# Substitutions in an antibody Fv against a DUF6879 domain-containing protein

The target, a DUF6879 domain-containing protein from Amycolatopsis alba: MAGESLGLDAYYEDFRSRFRDIEERDCWKLERGQSFREKDSPSWEAFVKGDWNQALRLISERRESLTEYYGRAAGNGVHLYRVRVVAEPISAYLQWELNSLLQRSECGERIRVVGLDDVAGFERNGELPEIVTLGTKAVYQVVYSRTGLAEGAVRSLKADDVDRWYELISSLYENGEEIAEFVERKGVSLRQSSA

The starting Fv: VH: EVQLQQSGTVLARPGASVKMSCEASGYTSTGRISHWLKKRPGQGLEWIGTIMMSWDVPSYNQRFKGKAKLTAVTSTSTAYMELSSLTNEDSAVYYCTRKNPRIGAAFNSDYWGQGTTLTVSS VL: DIQMTQTTSSLSASLGDRVTISCRASQDVNNRVTWYQQKPDGTVKLLIYYASKLLSGVPSRFSGSGSGTDYSLTISNLEQEDVANYFCQQFHLSSLTFGGGTKLEIK

This is the structural model for those sequences.
Amino acid sequence: MAGESLGLDAYYEDFRSRFRDIEERDCWKLERGQSFREKDSPSWEAFVKGDWNQALRLISERRESLTEYYGRAAGNGVHLYRVRVVAEPISAYLQWELNSLLQRSECGERIRVVGLDDVAGFERNGELPEIVTLGTKAVYQVVYSRTGLAEGAVRSLKADDVDRWYELISSLYENGEEIAEFVERKGVSLRQSSA
Amino acid sequence: EVQLQQSGTVLARPGASVKMSCEASGYTSTGRISHWLKKRPGQGLEWIGTIMMSWDVPSYNQRFKGKAKLTAVTSTSTAYMELSSLTNEDSAVYYCTRKNPRIGAAFNSDYWGQGTTLTVSS
Amino acid sequence: DIQMTQTTSSLSASLGDRVTISCRASQDVNNRVTWYQQKPDGTVKLLIYYASKLLSGVPSRFSGSGSGTDYSLTISNLEQEDVANYFCQQFHLSSLTFGGGTKLEIK
């Protein structure tokens, strides 16, 4: 996708500003990567060190702030949708992330899971990028380093680019599995027992 | 106010090929998921295939692989279907349909064309 | 292939009646069922998607229900304008198949 390159801070500021201006079509995210480094996540750091109980506690400690965040968005008539592409076998990162995403879903994010077969037709020329659309007016391709750190985004303001990515993400979402159902089906393999 | 205009009646000989069109109008934001359906007298509708026009990604009913080829031109909001190696069994009315881009399921047929009649004379 | 079967090909009812039209899938389609109305002039309207979600602008006397392999469309308080052919469609696993239709007539 061609567009304007934004550093990470500029991307976050641009996103925040444009998110407030969404009038229709909501916010849609395609998350394709099977592992990322979550440098600013204490929960992810606990997970990497092998402390599952602490990782899960830190996820749960965010429930109130996430409920307020998604609640404010819904109060303004804006919903956040996510399609999470999950390859099997489920990566160690995804075992952690699915617990975080389940909580986000309980707090108001609309999240569905798709498999590699669902995206194969769109990946003939390589893996799909990380994408976020904001209403009808902006789309970002989030840029990651070779080690999985977010570095910024490429932004397009062309209606055709926004429509094209919205169409793909919303179509994948439609036949996706609700994250609560997916996690329940994978249950014990994705959750630690109580400590 | 969305209208789907399909190309006109086709008379063809066995073994020939035909290319039909379906143009959408009345949109400010085009529906870009297009379905193609076959209807013969006394039979139900058959799904031929679907094309995500902006992605140029077709998918086909297994029964129509090799028979049908779906393409699109997004700049004119036109979907195309080519049928090859025609036989009497291809004589039917062919419908194009499109999804409403704002609501509903991706595989809905919210808008229907008037149909294109194909007659293959033996 | 997932088959969609509407065993009743035609149905007669009186104005004001409650009418139920059935559609059976050959396997579980996880509520990925759409209902259409085809008027005598040939025009087709979508009524219900995801088995039970009413499309905006469709009269509330139409409703859909079902799960698994068994689905139905219900018309309460039948009106003259409801004379039409009604057919179901499944879209499970991005595969589309249609029921044969049920023609509804007024006695």
């Amino acid at each position: 996708m061609a567009g304007e390159s934004l550093g990470l801070d500029a991307y976050y500021e641009d996103f925040r500003s444009r998110f407030r201006d969404i009038e229709e079509r909501d916010c849609w995210k395609l998350e394709r990567g099977q592992s990322f480094r979550e440098k600013d996540s204490p929960s992810w750091e606990a997970f990497v060190k092998g402390d599952w109980n602490q990782a899960l506690r830190l996820i749960s400690e965010r429930r109130e702030s996430l409920t307020e965040y998604y609640g404010r968005a819904a109060g303004n008539g804006v919903h956040l949708y996510r399609v999470r592409v999950v390859a099997e076998p489920i990566s160690a990162y995804l075992q952690w992330e699915l617990n975080s995403l389940l909580q986000r879903s309980e707090c108001g994010e609309r999240i569905r899971v798709v498999g590699l077969d669902d995206v194969a037709g769109f990946e003939r020329n390589g893996e799909l990028p990380e994408i976020v659309t904001l209403g009808t007016k902006a789309v970002y391709q989030v840029v990651y380093s070779r080690t999985g750190l977010a570095e910024g985004a490429v932004r397009s303001l062309k209606a055709d680019d926004v429509d094209r990515w919205y169409e793909l993400i919303s179509s994948l979402y439609e036949n996706g599995e609700e994250i609560a159902e997916f996690v329940e089906r994978k249950g014990v393999s994705l959750r630690q027992s109580s400590a | 106010e969305v209208q789907l205009q399909q190309s006109g009646t086709v008379l063809a000989r066995p073994g020939a090929s035909v290319k039909m069109s379906c143009e959408a109008s009345g949109y400010t934001s085009t529906g870009r998921i297009s379905h193609w359906l076959k209807k013969r007298p006394g039979q139900g509708l058959e799904w031929i295939g679907t094309i995500m026009m902006s992605w140029d990604v077709p998918s086909y009913n297994q029964r129509f692989k090799g028979k049908a080829k779906l393409t699109a031109v997004t700049s004119t909001s036109t979907a195309y279907m080519e049928l090859s190696s025609l036989t009497n069994e291809d004589s039917a009315v062919y419908y194009c349909t499109r999804k409403n881009p704002r609501i509903g399921a991706a595989f809905n047929s919210d808008y229907w064309g008037q149909g294109t009649t194909l007659t293959v004379s033996s | 292939d997932i088959q969609m079967t509407q065993t009743t090909s035609s149905l007669s009812a009186s104005l004001g009646d409650r009418v139920t039209i059935s559609c059976r899938a050959s396997q579980d389609v996880n509520n990925r069922v759409t209902w259409y109305q085809q008027k005598p002039d040939g025009t087709v309207k979508l009524l219900i998607y995801y088995a039970s979600k009413l499309l905006s602008g469709v009269p509330s006397r139409f409703s859909g229900s079902g799960s698994g392999t068994d689905y139905s469309l219900t018309i309460s308080n039948l009106e003259q304008e409801d004379v039409a052919n009604y057919f179901c469609q499944q879209f499970h696993l991005s595969s589309l198949t249609f029921g044969g239709g049920t023609k509804l007539e007024i006695k």

All structures here were modeled, so every effect on binding is a prediction rather than a measurement. Numbering runs sequentially along each chain. Antibody residues are marked heavy-chain or light-chain, and residues without a chain label belong to the target.

The site centered on a helical stretch from Ala159 to Asn175, rich in acidic residues, together with helical Gly121 and Phe122. Loops supplied Glu24, Arg25, Arg124, Leu128 and Thr136, and a strand supplied Arg112. At the start, heavy-chain Met52, Trp55 and Val57 gathered around Phe122. Each mutant was built on, and compared with, the best design so far.

## 1. Heavy-chain p.Ser54Tyr

Heavy-chain Ser54, in CDR-H2, lay against Arg164 and hydrogen-bonded to it through its backbone. With tyrosine, predicted affinity was higher, and the substitution was kept. Tyrosine reached Asp163, Arg164 and Glu167 and hydrogen-bonded to Asp160, while heavy-chain Phe107 gained contact with Glu174. Broader coverage of the helix probably outweighed losing both the backbone bond and heavy-chain Arg32's salt bridge to Asp160.

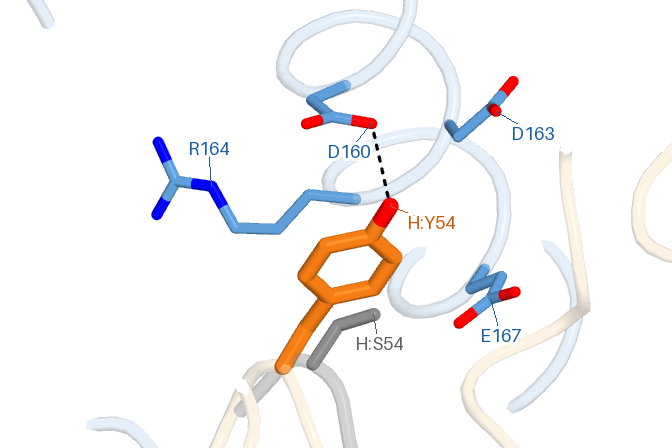
Heavy-chain p.Ser54Tyr beside target Asp160, Asp163, Arg164 and Glu167, with the old side chain gray, the new one orange and the target blue. These views use one predicted model apiece and draw its polar contacts as dashes; the description keeps to bonds found in a majority of the models.

## 2. Heavy-chain p.Ile103Arg / light-chain p.Ser94Gln

Heavy-chain Ile103, in CDR-H3, had no lasting target contact, while light-chain Ser94, in CDR-L3, hydrogen-bonded to Asn175. The mutant was predicted to bind worse. Glutamine preserved that bonding and added packing against Asn175, and arginine found no partner, so the contacts left the decline unexplained.

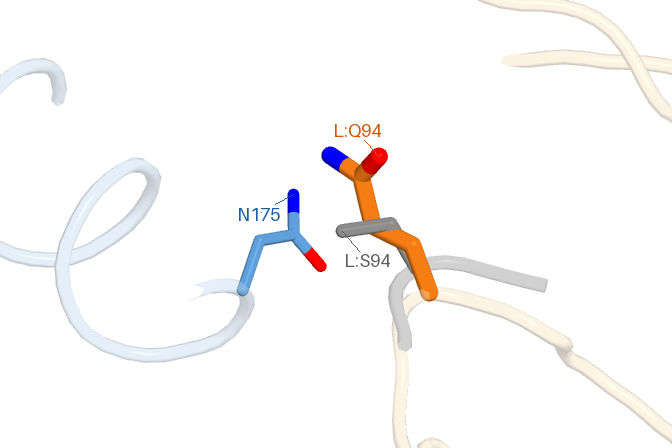
Light-chain p.Ser94Gln beside target Asn175.

## 3. Heavy-chain p.Ala105Ser / p.Ala106Phe

In CDR-H3, heavy-chain Ala105 made no consistent contact, and heavy-chain Ala106 grazed Ser171 and Glu174. Together the substitutions were expected to hurt. Both new residues hydrogen-bonded to Glu174, phenylalanine through its backbone, and the ring met Ser171. However, light-chain Arg32 lost its salt bridge to Glu174, and heavy-chain Arg32 its backbone bond to Glu167. The gains may have displaced more useful interactions.

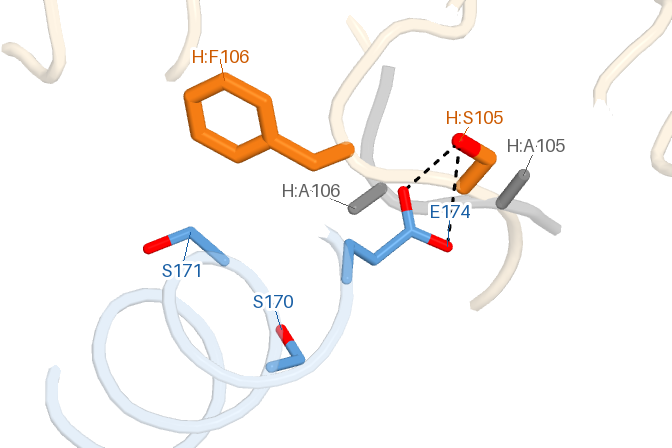
Heavy-chain p.Ala105Ser / p.Ala106Phe beside target Ser170, Ser171 and Glu174.

## 4. Heavy-chain p.Arg102Trp / p.Ile103Val

Heavy-chain Arg102, in CDR-H3, sat near the like-charged Arg25, and heavy-chain Ile103 held no target contact. Predicted affinity fell. Tryptophan removed the charge pairing and rested on Thr136, while valine stayed unengaged. Nothing in these contacts accounted for the loss.

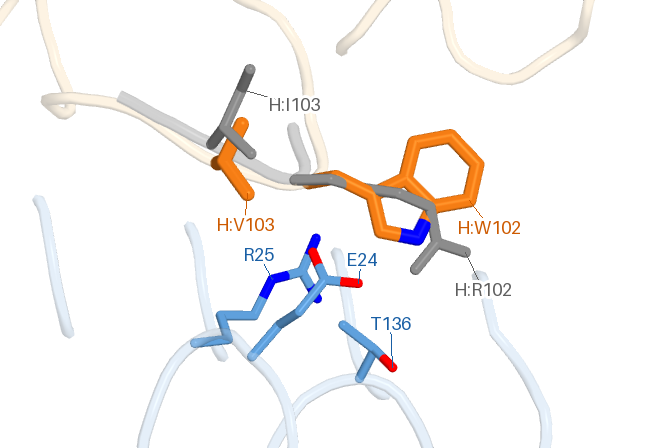
Heavy-chain p.Arg102Trp / p.Ile103Val beside target Glu24, Arg25 and Thr136.

## 5. Light-chain p.Tyr50Gly

Light-chain Tyr50, in CDR-L2, hydrogen-bonded to Glu174. The glycine mutant was predicted to bind worse. The position no longer engaged the target, suggesting that the tyrosine's hydrogen bond, or its bulk in supporting nearby loops, had been useful.

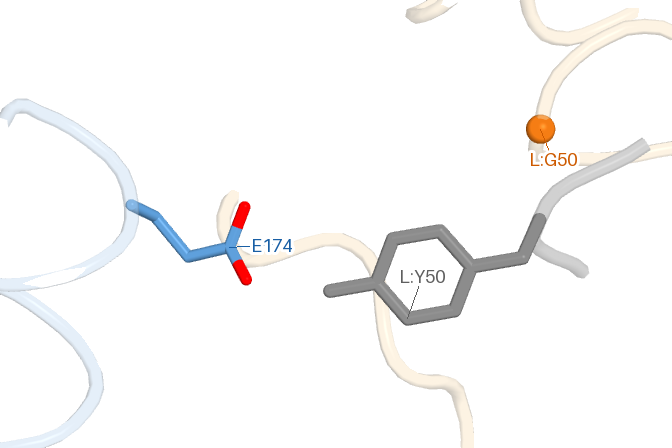
Light-chain p.Tyr50Gly beside target Glu174.

## 6. Light-chain p.Tyr50Trp / p.Phe91His

Both original residues met Glu174, light-chain Tyr50 by a hydrogen bond and light-chain Phe91, in CDR-L3, by packing. Predicted affinity was far lower. Tryptophan made no lasting contact, and histidine only brushed Glu174. Loosening the hold on this glutamate from both sides was a plausible cause.

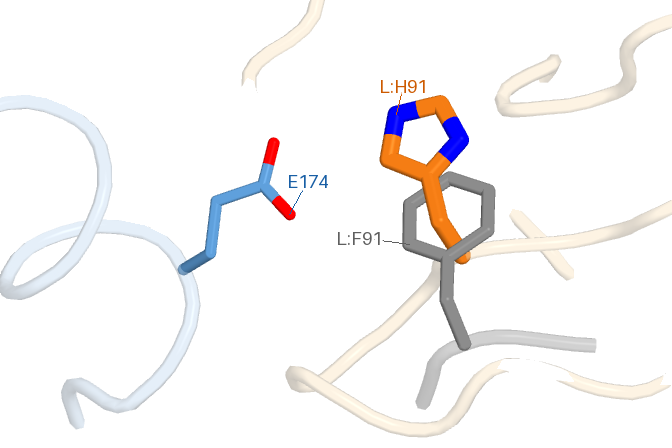
Light-chain p.Phe91His beside target Glu174.

## 7. Heavy-chain p.Gly31Asn / light-chain p.Tyr50Leu

Heavy-chain Gly31, in CDR-H1, lightly touched Glu167, and light-chain Tyr50 bonded to Glu174. This pair was expected to hurt greatly. Neither replacement engaged the target. Heavy-chain Arg32 lost its backbone bond to Glu167, and heavy-chain Tyr54 let go of Asp160 and Asp163. New contacts from heavy-chain Ser29 to Asp160 and heavy-chain Val57 to Gly121 suggested that the antibody had shifted to a poorer fit.

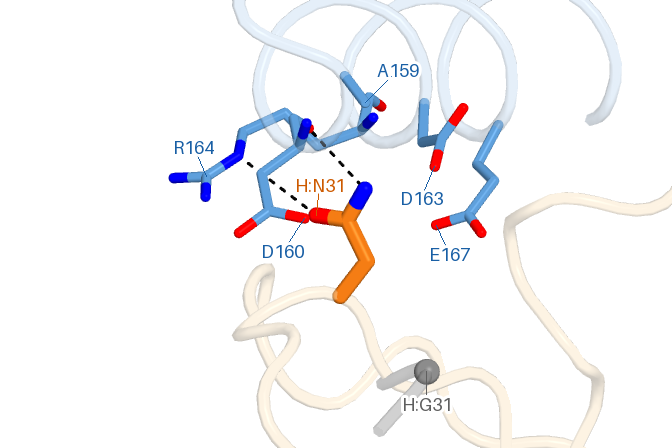
Heavy-chain p.Gly31Asn beside target Ala159, Asp160, Asp163, Arg164 and Glu167, with the old binder laid onto the new pose.

## 8. Light-chain p.Arg32Asn

Light-chain Arg32, in CDR-L1, formed a salt bridge with Glu174 but also lay near the positive Arg112. Asparagine lowered predicted affinity. Short and neutral, it engaged neither residue, so the attraction had probably been worth more than the repulsion cost.

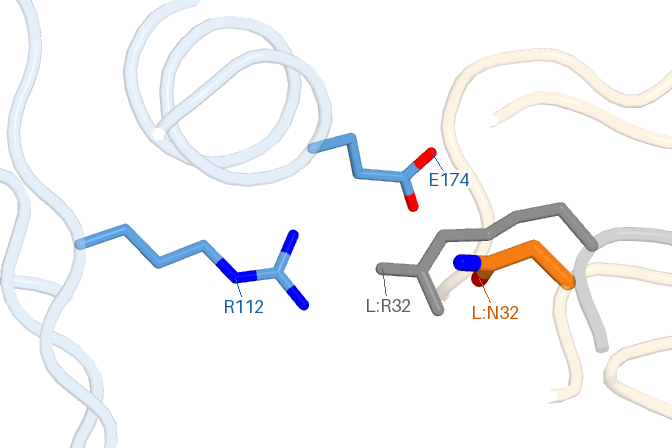
Light-chain p.Arg32Asn beside target Arg112 and Glu174.

## 9. Heavy-chain p.Arg102Ile

Here heavy-chain Arg102, close to Arg25, was replaced alone. The mutant was predicted to bind worse. Isoleucine merely skimmed Tyr166, and light-chain Arg32 traded its Glu174 salt bridge for a hydrogen bond to that residue's backbone. In this setting, relief from repulsion apparently did not repay the lost bridge.

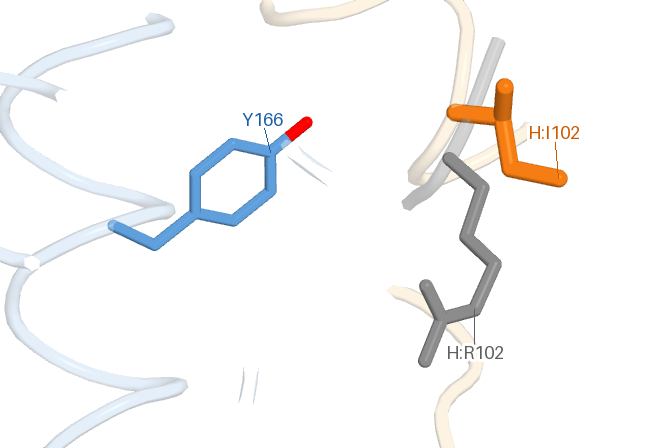
Heavy-chain p.Arg102Ile beside target Tyr166, with the old binder laid onto the new pose.

## 10. Heavy-chain p.Gly31Tyr

Heavy-chain Gly31 had only a glancing contact with Glu167. Tyrosine there was expected to hurt. It found no partner, and the heavy-chain Arg32 and Tyr54 contacts lost in mutant 7 vanished again. CDR-H2 gained contacts with Gly121, Arg124 and Arg164 instead. Glycine may permit a close fit or backbone shape that larger residues disturb.

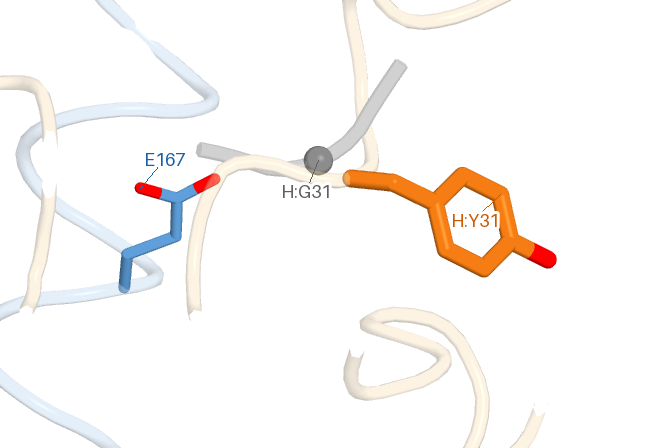
Heavy-chain p.Gly31Tyr beside target Glu167.

## 11. Heavy-chain p.Pro101Arg / p.Ala106Leu

In CDR-H3, heavy-chain Pro101 hydrogen-bonded to Arg25 through its backbone, and heavy-chain Ala106 grazed Ser171 and Glu174. Predicted affinity rose, and both substitutions were carried forward. Arginine retained the backbone bond and formed salt bridges with Asp160 and Asp163, while leucine settled against Ser170 and Ser171. Charge pairing, fuller packing or both likely offset the hydrogen bonds lost from light-chain Tyr50 to Glu174 and light-chain Ser94 to Asn175.

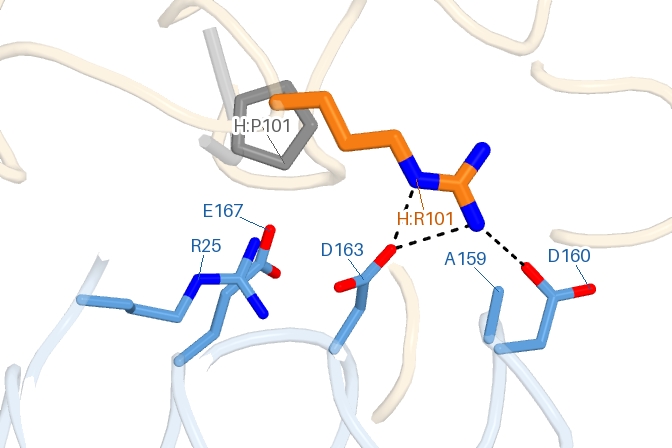
Heavy-chain p.Pro101Arg beside target Arg25, Ala159, Asp160, Asp163 and Glu167.

## 12. Heavy-chain p.Gly31Asn / p.Tyr54Leu

Heavy-chain Gly31 brushed Glu167, while heavy-chain Tyr54 spanned Asp160, Asp163, Arg164 and Glu167. The mutant was predicted to bind far worse. Asparagine made no lasting contact, and leucine reached only Asp163 and Arg164. Heavy-chain Arg101 lost its Asp160 bridge, and CDR-H3 lost packing against Ser170 and Glu174. Either substitution could have unsettled the fit along the helix.

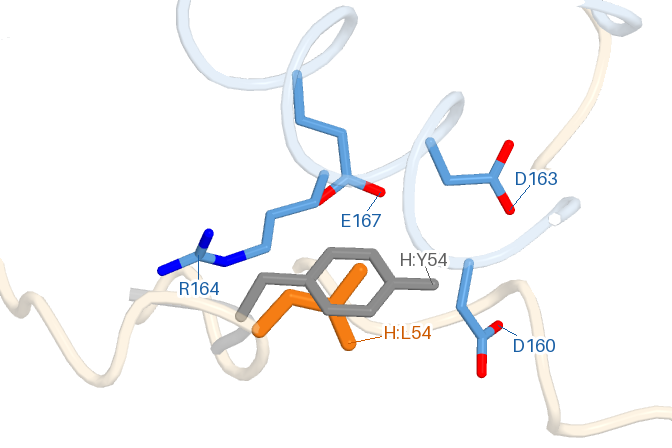
Heavy-chain p.Tyr54Leu beside target Asp160, Asp163, Arg164 and Glu167.

## 13. Heavy-chain p.Arg102Ile / light-chain p.Arg32Lys

Heavy-chain Arg102 now touched Thr136 and remained near Arg25, while light-chain Arg32 bridged to Glu174 near Arg112. The pair was expected to help and joined the best design so far. Isoleucine nestled against Glu24 and Thr136, lysine preserved the salt bridge, and light-chain Ser94 regained its Asn175 bond. Against this, heavy-chain Arg101 lost its Asp160 bridge and neared Arg25, and light-chain Phe91 left Glu174. The contrast with mutant 9 may reflect the surviving Glu174 bridge or the altered CDR-H3, and neither substitution could be credited alone.

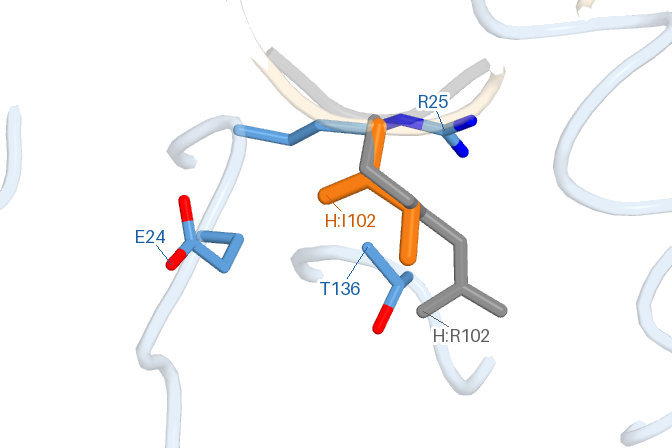
Heavy-chain p.Arg102Ile beside target Glu24, Arg25 and Thr136.

## 14. Heavy-chain p.Tyr54Phe

Heavy-chain Tyr54 lay along the helix and hydrogen-bonded to Asp160. With phenylalanine, predicted affinity was essentially unchanged, and tyrosine was retained. The ring still covered Asp160, Asp163, Arg164 and Glu167 without the hydrogen bond, implying that it mattered more than the hydroxyl.

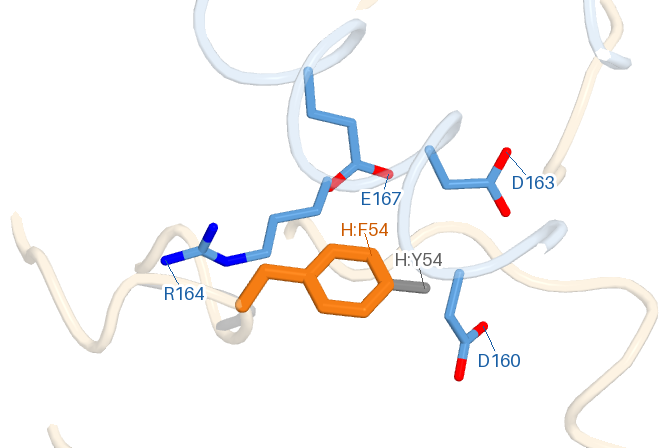
Heavy-chain p.Tyr54Phe beside target Asp160, Asp163, Arg164 and Glu167.

## 15. Heavy-chain p.Tyr54Asn / p.Asp110Glu

Heavy-chain Tyr54 covered the helix from Asp160 to Glu167, whereas heavy-chain Asp110, in CDR-H3, had no persistent target contact. Predicted affinity dropped sharply. Asparagine hydrogen-bonded to Glu167 and, through its backbone, to Arg164, but no longer reached Asp160 or Asp163. Polar bonds seemed a poor replacement for the ring, although the unengaged glutamate could have acted indirectly.

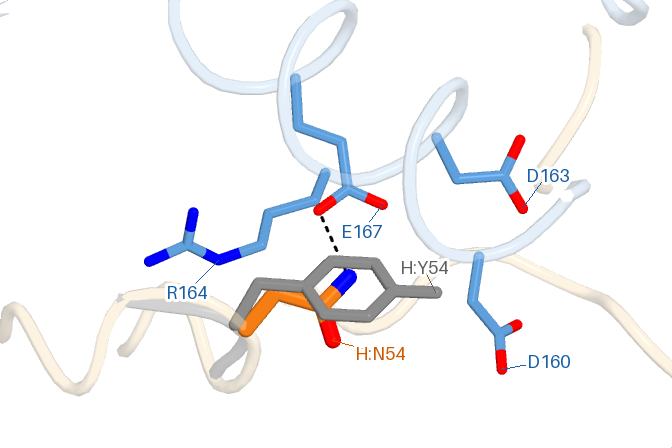
Heavy-chain p.Tyr54Asn beside target Asp160, Asp163, Arg164 and Glu167.

## 16. Heavy-chain p.Asp56Glu / light-chain p.Leu93Tyr

Heavy-chain Asp56, in CDR-H2, skimmed Arg124, and light-chain Leu93, in CDR-L3, made a backbone hydrogen bond to Glu174. This mutant was predicted to bind much worse. Glutamate still only skimmed Arg124, and tyrosine lost hold of the target. Heavy-chain Tyr54 left Asp160 and heavy-chain Arg32 lost its Glu167 bond, suggesting a disturbance across the interface.

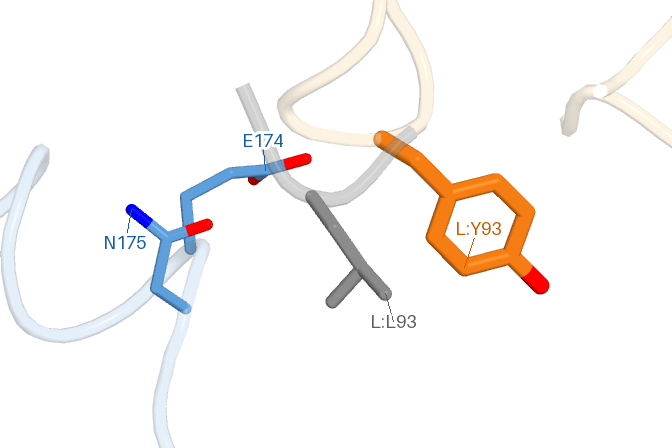
Light-chain p.Leu93Tyr beside target Glu174 and Asn175.

## 17. Heavy-chain p.Tyr54Pro / light-chain p.Leu93Phe

Heavy-chain Tyr54 supplied broad helix contact, and light-chain Leu93 its backbone bond to Glu174. Replacing both was expected to hurt. Proline touched only Arg164, and phenylalanine grazed Glu174 and Asn175 without that bond. Heavy-chain Arg32 moved its hydrogen bonding from Glu167 to Asp160, and heavy-chain Trp55 left Leu128. Weakened contact at both ends of the helix was the likely cost.

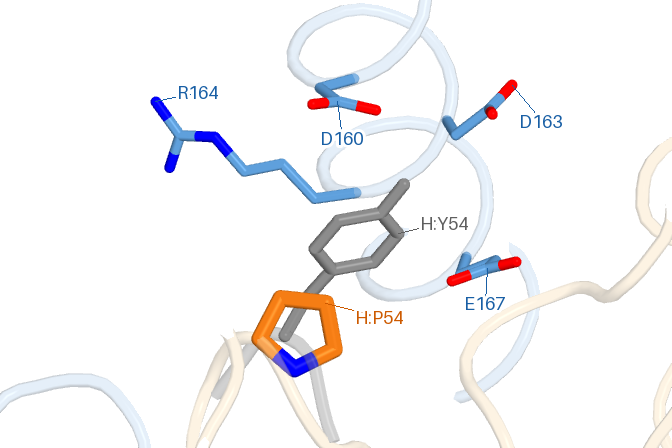
Heavy-chain p.Tyr54Pro beside target Asp160, Asp163, Arg164 and Glu167.

## The final design

Mutant 13 was the best overall, carrying heavy-chain p.Ser54Tyr / p.Pro101Arg / p.Arg102Ile / p.Ala106Leu and light-chain p.Arg32Lys. It was predicted to bind far better than the starting Fv, with a confidently modeled interface.

Its sequence: VH: EVQLQQSGTVLARPGASVKMSCEASGYTSTGRISHWLKKRPGQGLEWIGTIMMYWDVPSYNQRFKGKAKLTAVTSTSTAYMELSSLTNEDSAVYYCTRKNRIIGALFNSDYWGQGTTLTVSS VL: DIQMTQTTSSLSASLGDRVTISCRASQDVNNKVTWYQQKPDGTVKLLIYYASKLLSGVPSRFSGSGSGTDYSLTISNLEQEDVANYFCQQFHLSSLTFGGGTKLEIK

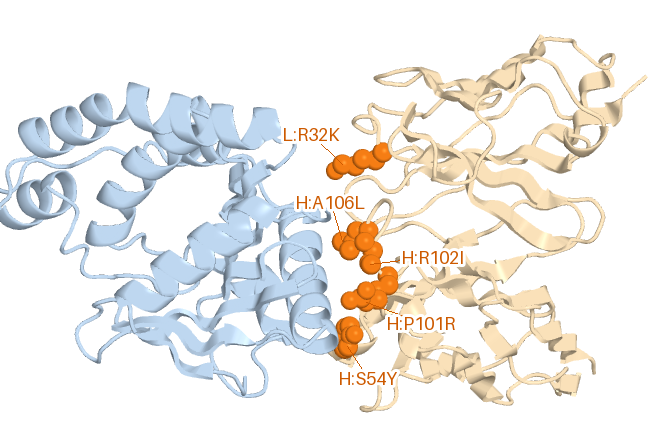
The whole final complex, with the target pale blue, the binder pale orange and side chains that differ from the start as orange spheres.

## What the target wants from a binder

The predictions favor an aromatic ring, tyrosine or phenylalanine, at heavy-chain 54, lying across Asp160, Asp163, Arg164 and Glu167. Beside it, heavy-chain Met52, Trp55 and Val57 cover Phe122, with the tryptophan also reaching Leu128, Trp165 and Leu168, though these positions were never varied.

In CDR-H3, they favor heavy-chain Arg101 against Asp163 together with heavy-chain Leu106 against Ser170 and Ser171. Heavy-chain Ile102, near Glu24 and Thr136, was favored only in that setting and alongside light-chain Lys32. Light-chain 32 appears to need a long, positive side chain to pair with Glu174, despite nearby Arg112.

The predictions argue against enlarging heavy-chain Gly31 or replacing light-chain Tyr50, even though the latter's hydrogen bond did not persist. Non-aromatic residues at heavy-chain 54 and aromatic ones at light-chain 93 also fared poorly, though those replacements always came with another substitution. Above all, the models discourage gaining a contact at the expense of the Glu174 salt bridge or heavy-chain Arg32's backbone bond to Glu167.